The starting design is a 93-residue minibinder directed at the deoxyribonuclease NucA/NucB from Bacteroidales.

Target: MKEVDADTHKVEVTISKSDYPETGQHIEDAIVSGKPDIVTIARDKAKQNRANSLRGIKTRPKLDRDEWPMAMFKEGGTNADIRHISASDNRGAGSAIGNALIDYPNGTKVKVIIKNR

Starting design: EKYIKVSYKQLSALLDKFQEEGEEVKSAEEIANELKEFGFSPNDVILVLVKRIIDKDGEVYELEFYFKDGEAFAIDISEEEYELFVKELKENQ

Backbone model:
């Protein structure tokens, strides 16, 4: 993560497809399809966003139902893009993103960047 | 992740017990209705897992239902509900 001097966001978080190939590909595909790449931290909404986004979505062995935007962001919830990806990839990426943002409060605007290497 | 296996009958009995004790839990009727809403029959459930997971959304708690046809479906529960199940099932070991 790095802080930036931009009008639209304060923080950039970069996700590498070499580290998290399935999560990185899902986020990139979701952004191409019209989901936001600038998101707003809203941890107080995470439980409701998860409930809304995963409503009716079947579970699969060893896979997680990945959400973009994530439940911890204001832009998550009902209209999130859902994809079954490996649980290890999903949980590793989630930990990395959570740790990168741990010191930033609700309302912080974050740009997510996917890189291929 | 951690889980405890129960039958649907055991799940229903425990939910009834917790409600009778004044606990704030989803009712057995609410669970059955949610399954039906998404096209699942409670009569087709072959196994329930009471689950604690640490995933991308953090620490989450679920009832995961497995069906005769091999499909699975999860209903979120609270940490408090999960702990009620753990306490009751651990005491009956």
């Amino acid at each position: 993560m790095k802080e930036v001097d931009a009008d639209t966001h304060k923080v950039e978080v970069t996700i590498s497809k070499s580290d998290y190939p399935e999560t990185g590909q899902h986020i990139e595909d979701a952004i191409v399809s019209g989901k936001p790449d600038i998101v707003t931290i809203a941890r107080d909404k995470a439980k409701q966003n998860r409930a809304n986004s995963l409503r009716g979505i079947k579970t699969r062995p060893k896979l997680d139902r990945d959400e973009w935007p994530m439940a911890m962001f204001k832009e998550g919830g009902t209209n999130a893009d859902i994809r079954h990806i490996s649980a290890s990839d999903n949980r590793g990426a989630g930990s990395a993103i959570g740790n990168a943002l741990i010191d930033y409060p609700n309302g912080t605007k974050v740009k997510v960047i996917i890189k291929n290497r | 992740e951690k889980y405890i296996k129960v039958s649907y009958k055991q799940l229903s009995a425990l939910l009834d017990k917790f409600q009778e004790e004044g606990e704030e839990v989803k009712s057995a009727e609410e669970i059955a209705n949610e399954l039906k809403e998404f096209g699942f029959s409670p009569n087709d459930v072959i196994l329930v897992l009471v689950k604690r997971i640490i995933d991308k959304d953090g620490e989450v708690y679920e009832l995961e239902f497995y069906f005769k046809d091999g499909e699975a479906f999860a209903i979120d529960i609270s940490e408090e509900e999960y702990e009620l199940f753990v306490k009751e099932l651990k005491e009956n070991q």

The binder lays its third and fourth strands and the end of its second helix against a basic stretch of the target, from Arg50 to Arg65. A binder loop spanning Asp55 to Asp57 reaches toward target Asp66, Met70 and Asn90. Every structure and binding outcome here is computed, and none is measured. The working design, meaning the best so far, is the basis of each comparison.

Q: What happens with glutamate 34 to lysine, lysine 56 to arginine and glutamate 71 to arginine?

A: The design is predicted to bind far worse, with no reliable pose. Binder Lys56 had paired with target Asp66 and lain against Met70, Asn90 and Gly94. Strand residue Glu71 had paired with target Lys58, while helical Glu34 only grazed target Arg55. Reversing these acids may repel the basic surface.

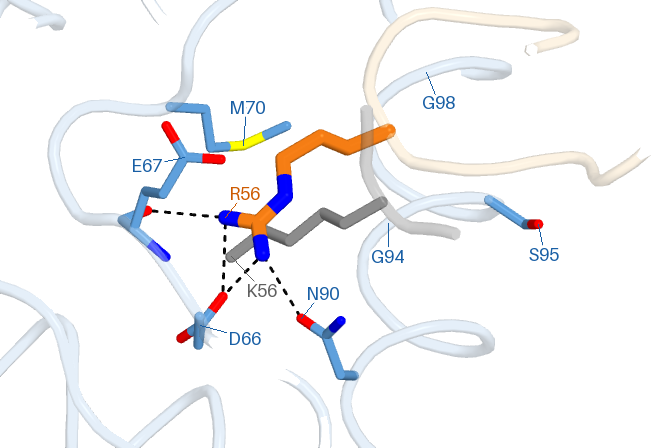
Lysine 56 to arginine near target Asp66, Met70 and Asn90, with the old side chain gray, the new orange and target residues blue. Throughout, dashed lines are the polar contacts of just the one model drawn; the description keeps to bonds found in a majority of the models.

Q: What about isoleucine 54 to asparagine, lysine 56 to valine and glutamate 64 to glutamine?

A: This set is computed to be very unfavorable and yields no dependable pose. Valine cannot replace Lys56's salt bridge, a plausible cause. However, the mutations also alter the binder's Glu64, a third-strand hydrogen bond partner of target Thr59, and Ile54, which brushed target Arg91.

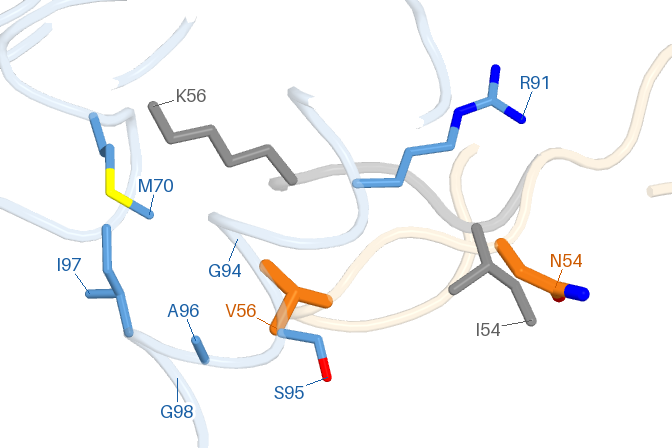
Lysine 56 to valine and isoleucine 54 to asparagine, overlaid on the earlier pose near target Met70, Arg91 and Gly94.

Q: How do glutamate 34 to asparagine and isoleucine 53 to leucine fare?

A: The pair is predicted to bind better and becomes the working design. Binder Asn34 gives up a faint contact with target Arg55. In the second strand, Leu53 skims target Arg91 as isoleucine did, and binder Asp55 stops resting on that arginine. These contacts do not explain the gain.

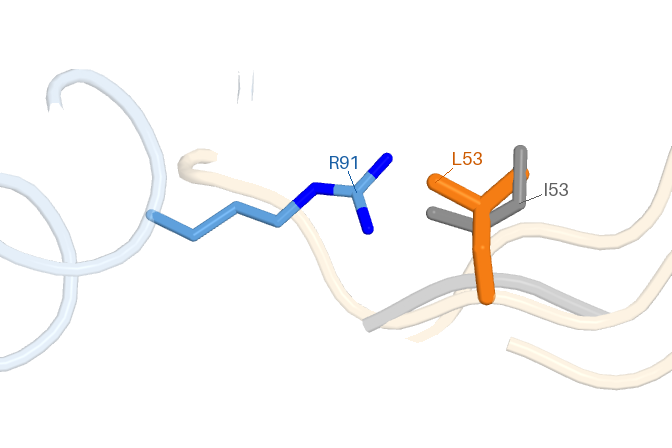
Isoleucine 53 to leucine beside target Arg91.

Q: What follows from aspartate 55 to glutamate, alanine 72 to glutamate and aspartate 76 to methionine?

A: Predicted binding is much worse, and the placement becomes uncertain. Binder Asp55 and Asp76 both formed salt bridges with target Arg50, while Ala72 bonded backbone to backbone with target Thr59. Methionine removes a charge partner, and glutamate might crowd the fourth strand's backbone pairing.

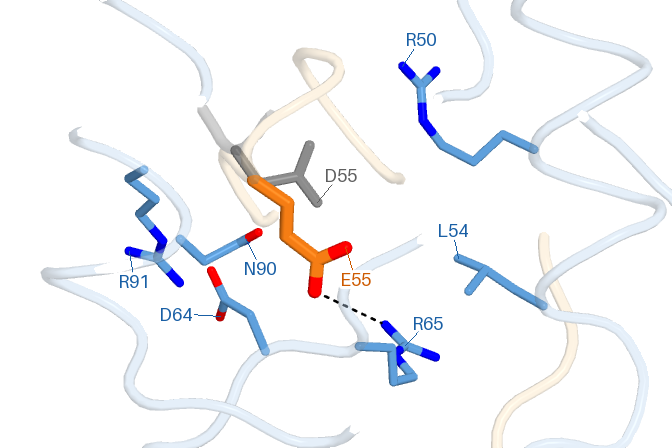
Aspartate 55 to glutamate near target Arg50, Asp64 and Arg91.

Q: What do phenylalanine 40 to tryptophan and lysine 56 to phenylalanine do?

A: They are computed to be strongly unfavorable, leaving no trustworthy pose. Binder Phe40, in a loop, had rested on target Lys58. Tryptophan may be too bulky there, and phenylalanine at 56 offers no charge to target Asp66.

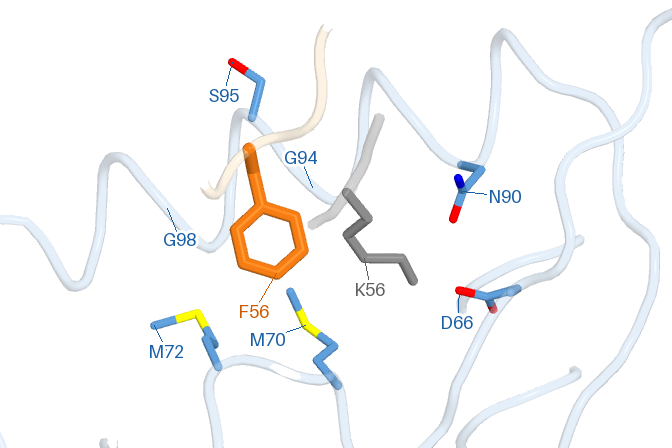
Lysine 56 to phenylalanine, overlaid on the earlier pose near target Asp66, Met70 and Asn90.

Q: And isoleucine 54 to valine, lysine 56 to leucine and alanine 72 to leucine?

A: The design is predicted to bind far worse and cannot be placed reliably. Binder Ile54 had little target contact to lose. More likely, leucine at 56 forfeits the pairing with target Asp66, or leucine at 72 obstructs the approach to target Thr59.

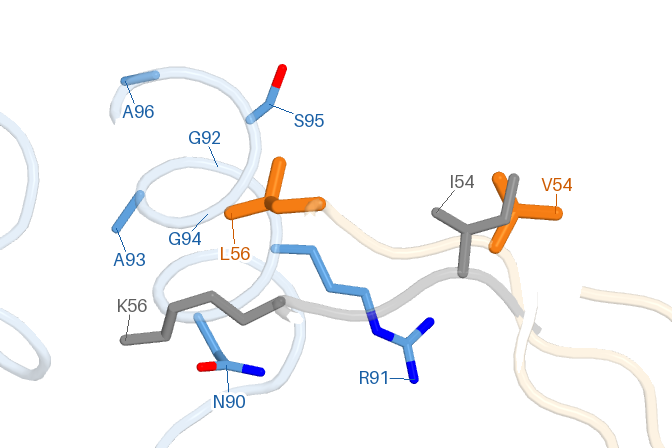
Lysine 56 to leucine and isoleucine 54 to valine, overlaid on the earlier pose near target Asn90, Arg91 and Gly94.

Q: What is the effect of aspartate 57 to proline?

A: This mutation alone is computed to be very unfavorable. Binder Asp57 formed a salt bridge with target Arg50, despite lying near acidic Glu67. Proline touches target Ala46 and Arg50 but has no charge, and binder Asp55 now approaches target Glu67. Lost pairing and a constrained loop could both contribute.

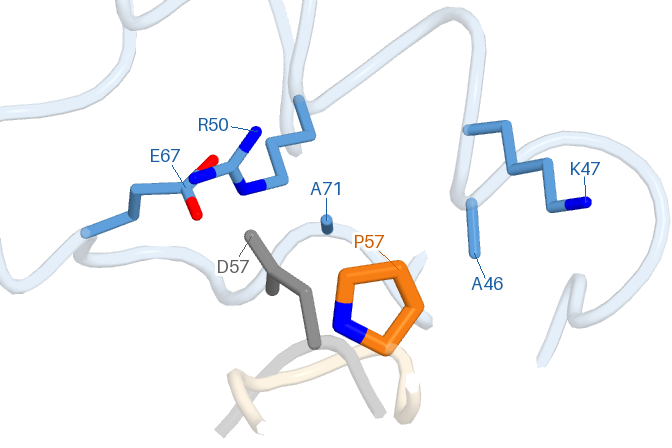
Aspartate 57 to proline near target Ala46, Arg50 and Glu67.

Q: What does isoleucine 54 to valine do alone?

A: Predicted binding is essentially unchanged, so the working design stands. Either side chain only brushes target Arg91. This suggests that the earlier loss involving valine came from binder position 56, 72 or both.

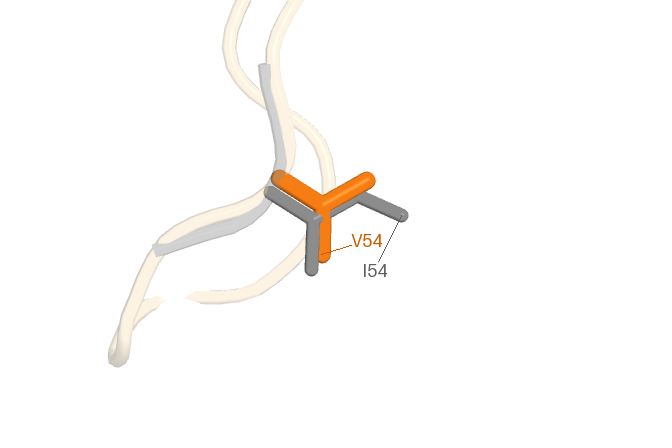
Isoleucine 54 to valine, with no target residue near enough to draw.

Q: How about glutamate 1 to aspartate and glutamate 62 to lysine?

A: The pair is predicted to bind much worse, with no credible pose. Binder Glu62, in the third strand, bridged target Arg50 and Arg65, which would probably repel lysine. Shortening terminal Glu1 may also weaken its salt bridge with target Arg91.

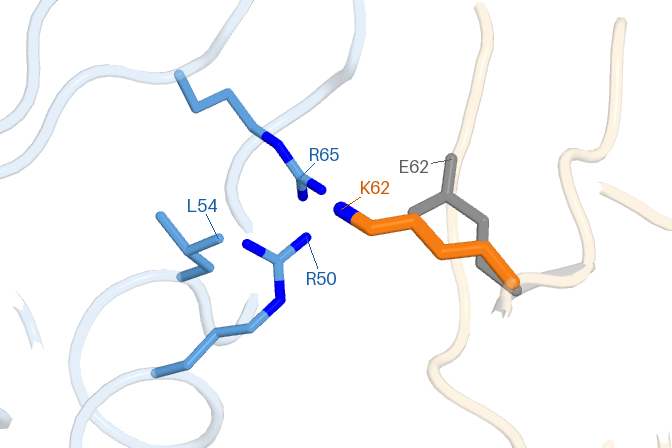
Glutamate 62 to lysine, overlaid on the earlier pose near target Arg50 and Arg65.

Q: What comes of phenylalanine 38 to asparagine and phenylalanine 40 to tyrosine?

A: The computed effect is strongly unfavorable. Binder Phe38, in the second helix, covered target Arg55 and Gly56, whereas asparagine hydrogen bonds to the Gly56 backbone. Tyr40 scarcely reaches target Lys58, and binder Glu37 loses its salt bridge with target Arg55. Binder Lys56 gains a bond to target Glu67's backbone, but the new polar contacts apparently cannot compensate.

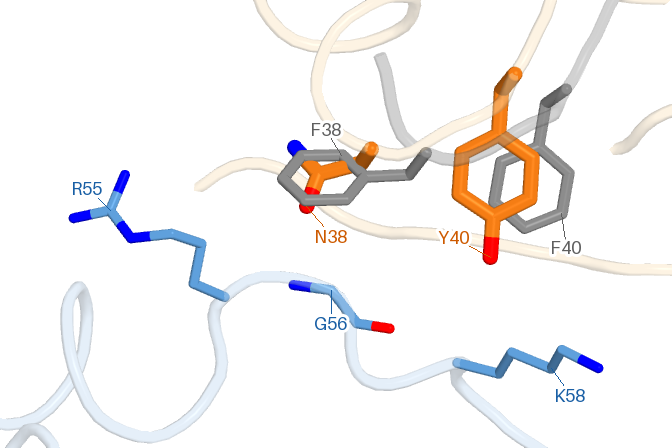
Phenylalanine 38 to asparagine and phenylalanine 40 to tyrosine beside target Arg55, Gly56 and Lys58.

Q: What about glutamate 1 to aspartate, isoleucine 54 to methionine and glutamate 62 to proline?

A: This design is predicted to bind far worse, and its pose is unresolved. Proline removes the acid between target Arg50 and Arg65 and may distort the strand. The mutations at binder positions 1 and 54, near target Arg91, could share responsibility.

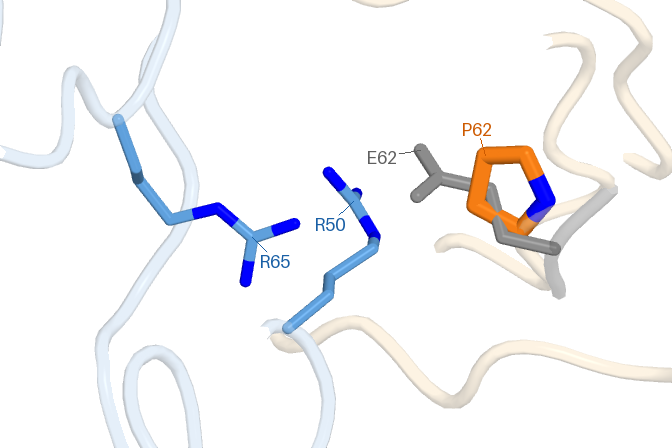
Glutamate 62 to proline, overlaid on the earlier pose near target Arg50 and Arg65.

Q: How does phenylalanine 73 to tyrosine fare?

A: It is computed to be favorable and joins the working design. This fourth-strand ring still lies against target Gly56 and Ile57, and now also hydrogen bonds to the Gly56 backbone. Binder Asp55 regains contact with target Arg91. The benefit probably comes from adding a hydroxyl while preserving the packing.

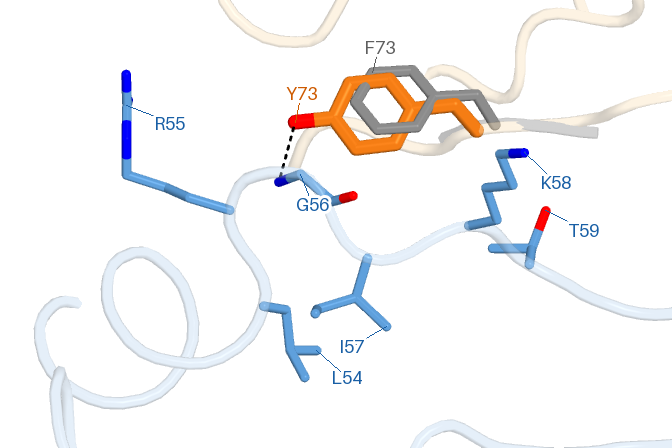
Phenylalanine 73 to tyrosine beside target Gly56, Ile57 and Thr59.

Q: What happens with glutamate 37 to arginine, leucine 53 to methionine and aspartate 57 to asparagine?

A: Binding is predicted to be much worse. Binder Arg37 abandons the helix's salt bridge with target Arg55, and Met53 only grazes target Arg50 and Arg91. Binder Asn57 trades its pairing with Arg50 for a hydrogen bond to target Glu67. The lost charge pairs likely outweigh the relief from repulsion near Glu67.

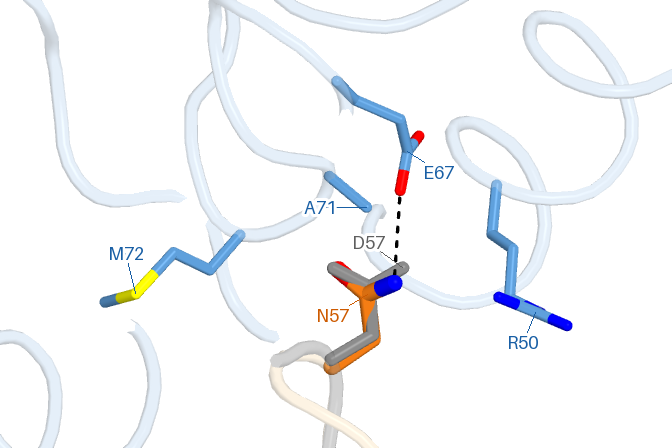
Aspartate 57 to asparagine near target Arg50 and Glu67.

Q: And isoleucine 54 to aspartate with valine 60 to aspartate?

A: Together they are computed to be very unfavorable. Binder Val60, in the third strand, lay against target Arg50, and aspartate adds salt bridges with Arg50 and Lys47. Yet Asp54 remains marginal to target Arg91, and binder Lys56 loses target Asp66. Extra acids flanking the loop may disturb its position.

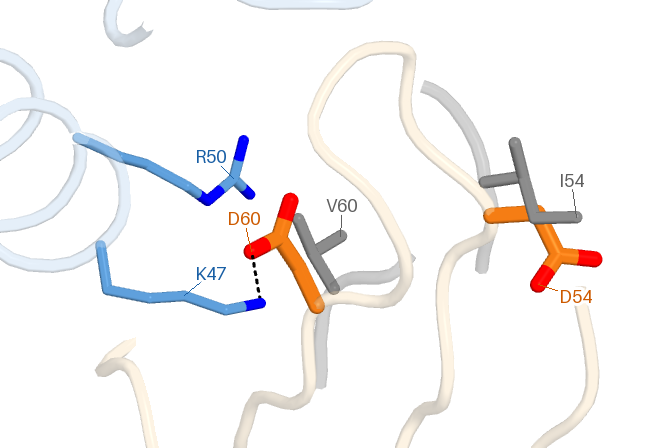
Valine 60 to aspartate and isoleucine 54 to aspartate, with target Lys47 and Arg50.

Q: What do isoleucine 4 to valine, serine 7 to threonine and isoleucine 54 to proline do?

A: The design is predicted to bind better, and all three mutations carry forward. Binder positions 4 and 7 make no lasting target contact, while Pro54 settles against target Arg91 as Asp55 leaves it and nears target Glu67. Binder Lys56 gains a hydrogen bond to target Thr23, and Asp57 leaves target Arg50 to bond with Ala71's backbone. Proline may reshape the loop, though its contribution is not isolated.

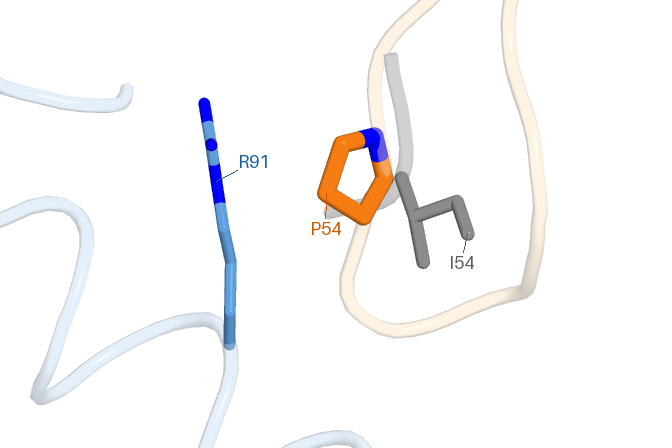
Isoleucine 54 to proline beside target Arg91.

Q: What follows from glutamate 37 to aspartate, tyrosine 73 to phenylalanine and aspartate 76 to glycine?

A: The set is computed to be strongly unfavorable, with no settled pose. It removes the hydroxyl facing target Gly56 and an acid paired with target Arg50, and shortens the partner of target Arg55. Earlier designs dock with Phe73, so that reversion alone seems insufficient as an explanation.

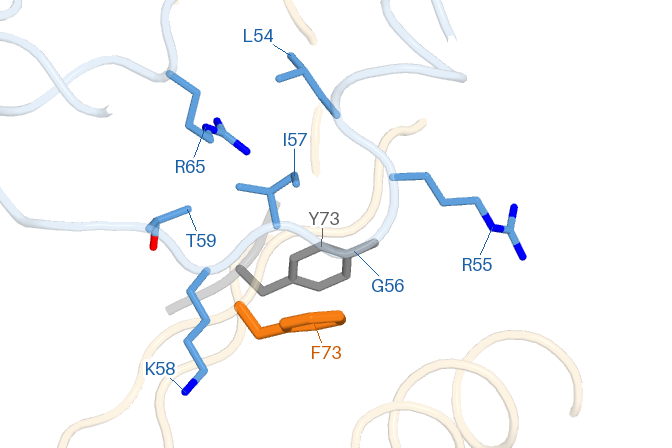
Tyrosine 73 to phenylalanine near target Gly56, Ile57 and Thr59.

Q: How do glutamate 62 to aspartate, glutamate 64 to tyrosine and alanine 74 to leucine fare?

A: They give a design predicted to bind far worse, without a reliable placement. Aspartate may fall short of target Arg50 and Arg65. Tyrosine replaces a hydrogen bond partner of target Thr59, and leucine adds bulk where the fourth strand just brushed target Thr59 and Arg65.

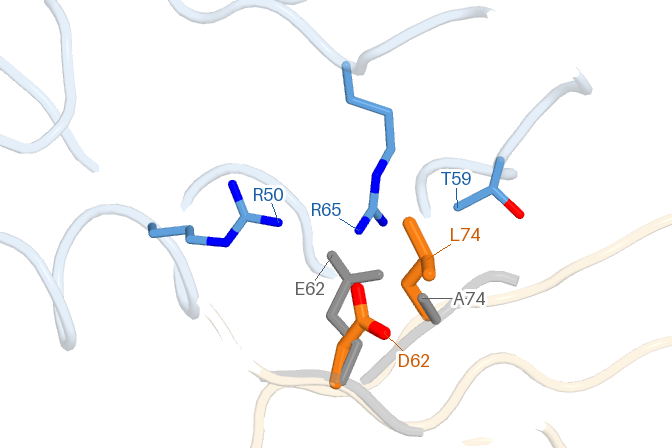
Alanine 74 to leucine and glutamate 62 to aspartate, overlaid on the earlier pose near target Arg50, Thr59 and Arg65.

The best design carries Val4, Thr7, Asn34, Leu53, Pro54 and Tyr73. It is predicted to bind far better than the start, with a confidently modelled interface.

Final design: EKYVKVTYKQLSALLDKFQEEGEEVKSAEEIANNLKEFGFSPNDVILVLVKRLPDKDGEVYELEFYFKDGEAYAIDISEEEYELFVKELKENQ

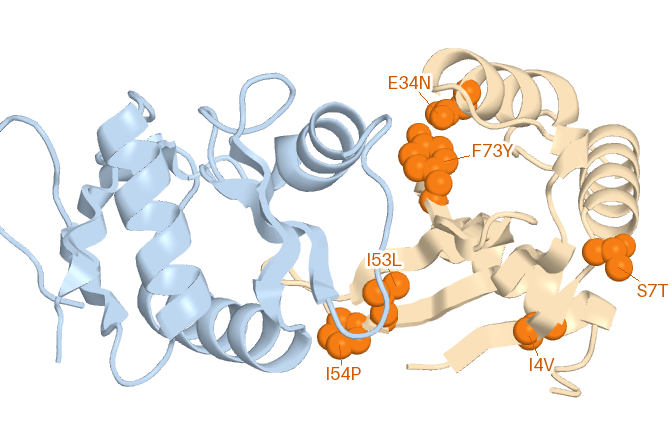
The final complex, with the target pale blue, the binder pale orange and mutated side chains as orange spheres.

The predictions favor acids facing this target's basic residues: binder Asp55, Glu62 and Asp76 at Arg50, Glu62 also at Arg65, Glu37 at Arg55, Glu71 at Lys58 and Arg60, and Glu1 at Arg91. They also favor aromatic packing from binder Phe38, Phe40 and Tyr73 along target Arg55 to Lys58, with the tyrosine adding a backbone hydrogen bond. In and beside the binder's loop, the preferred combination is Pro54 against target Arg91, Lys56 paired with target Asp66, and Asp57 bonded to the backbone of target Ala71 and Met72.

The predictions argue against reversing interface charges, replacing Lys56, putting proline at 57, adding acids at 54 and 60, or enlarging the alanines at 72 and 74 near target Thr59. Apart from proline at 57, these warnings rest on combined mutations, so each one's individual cost remains uncertain.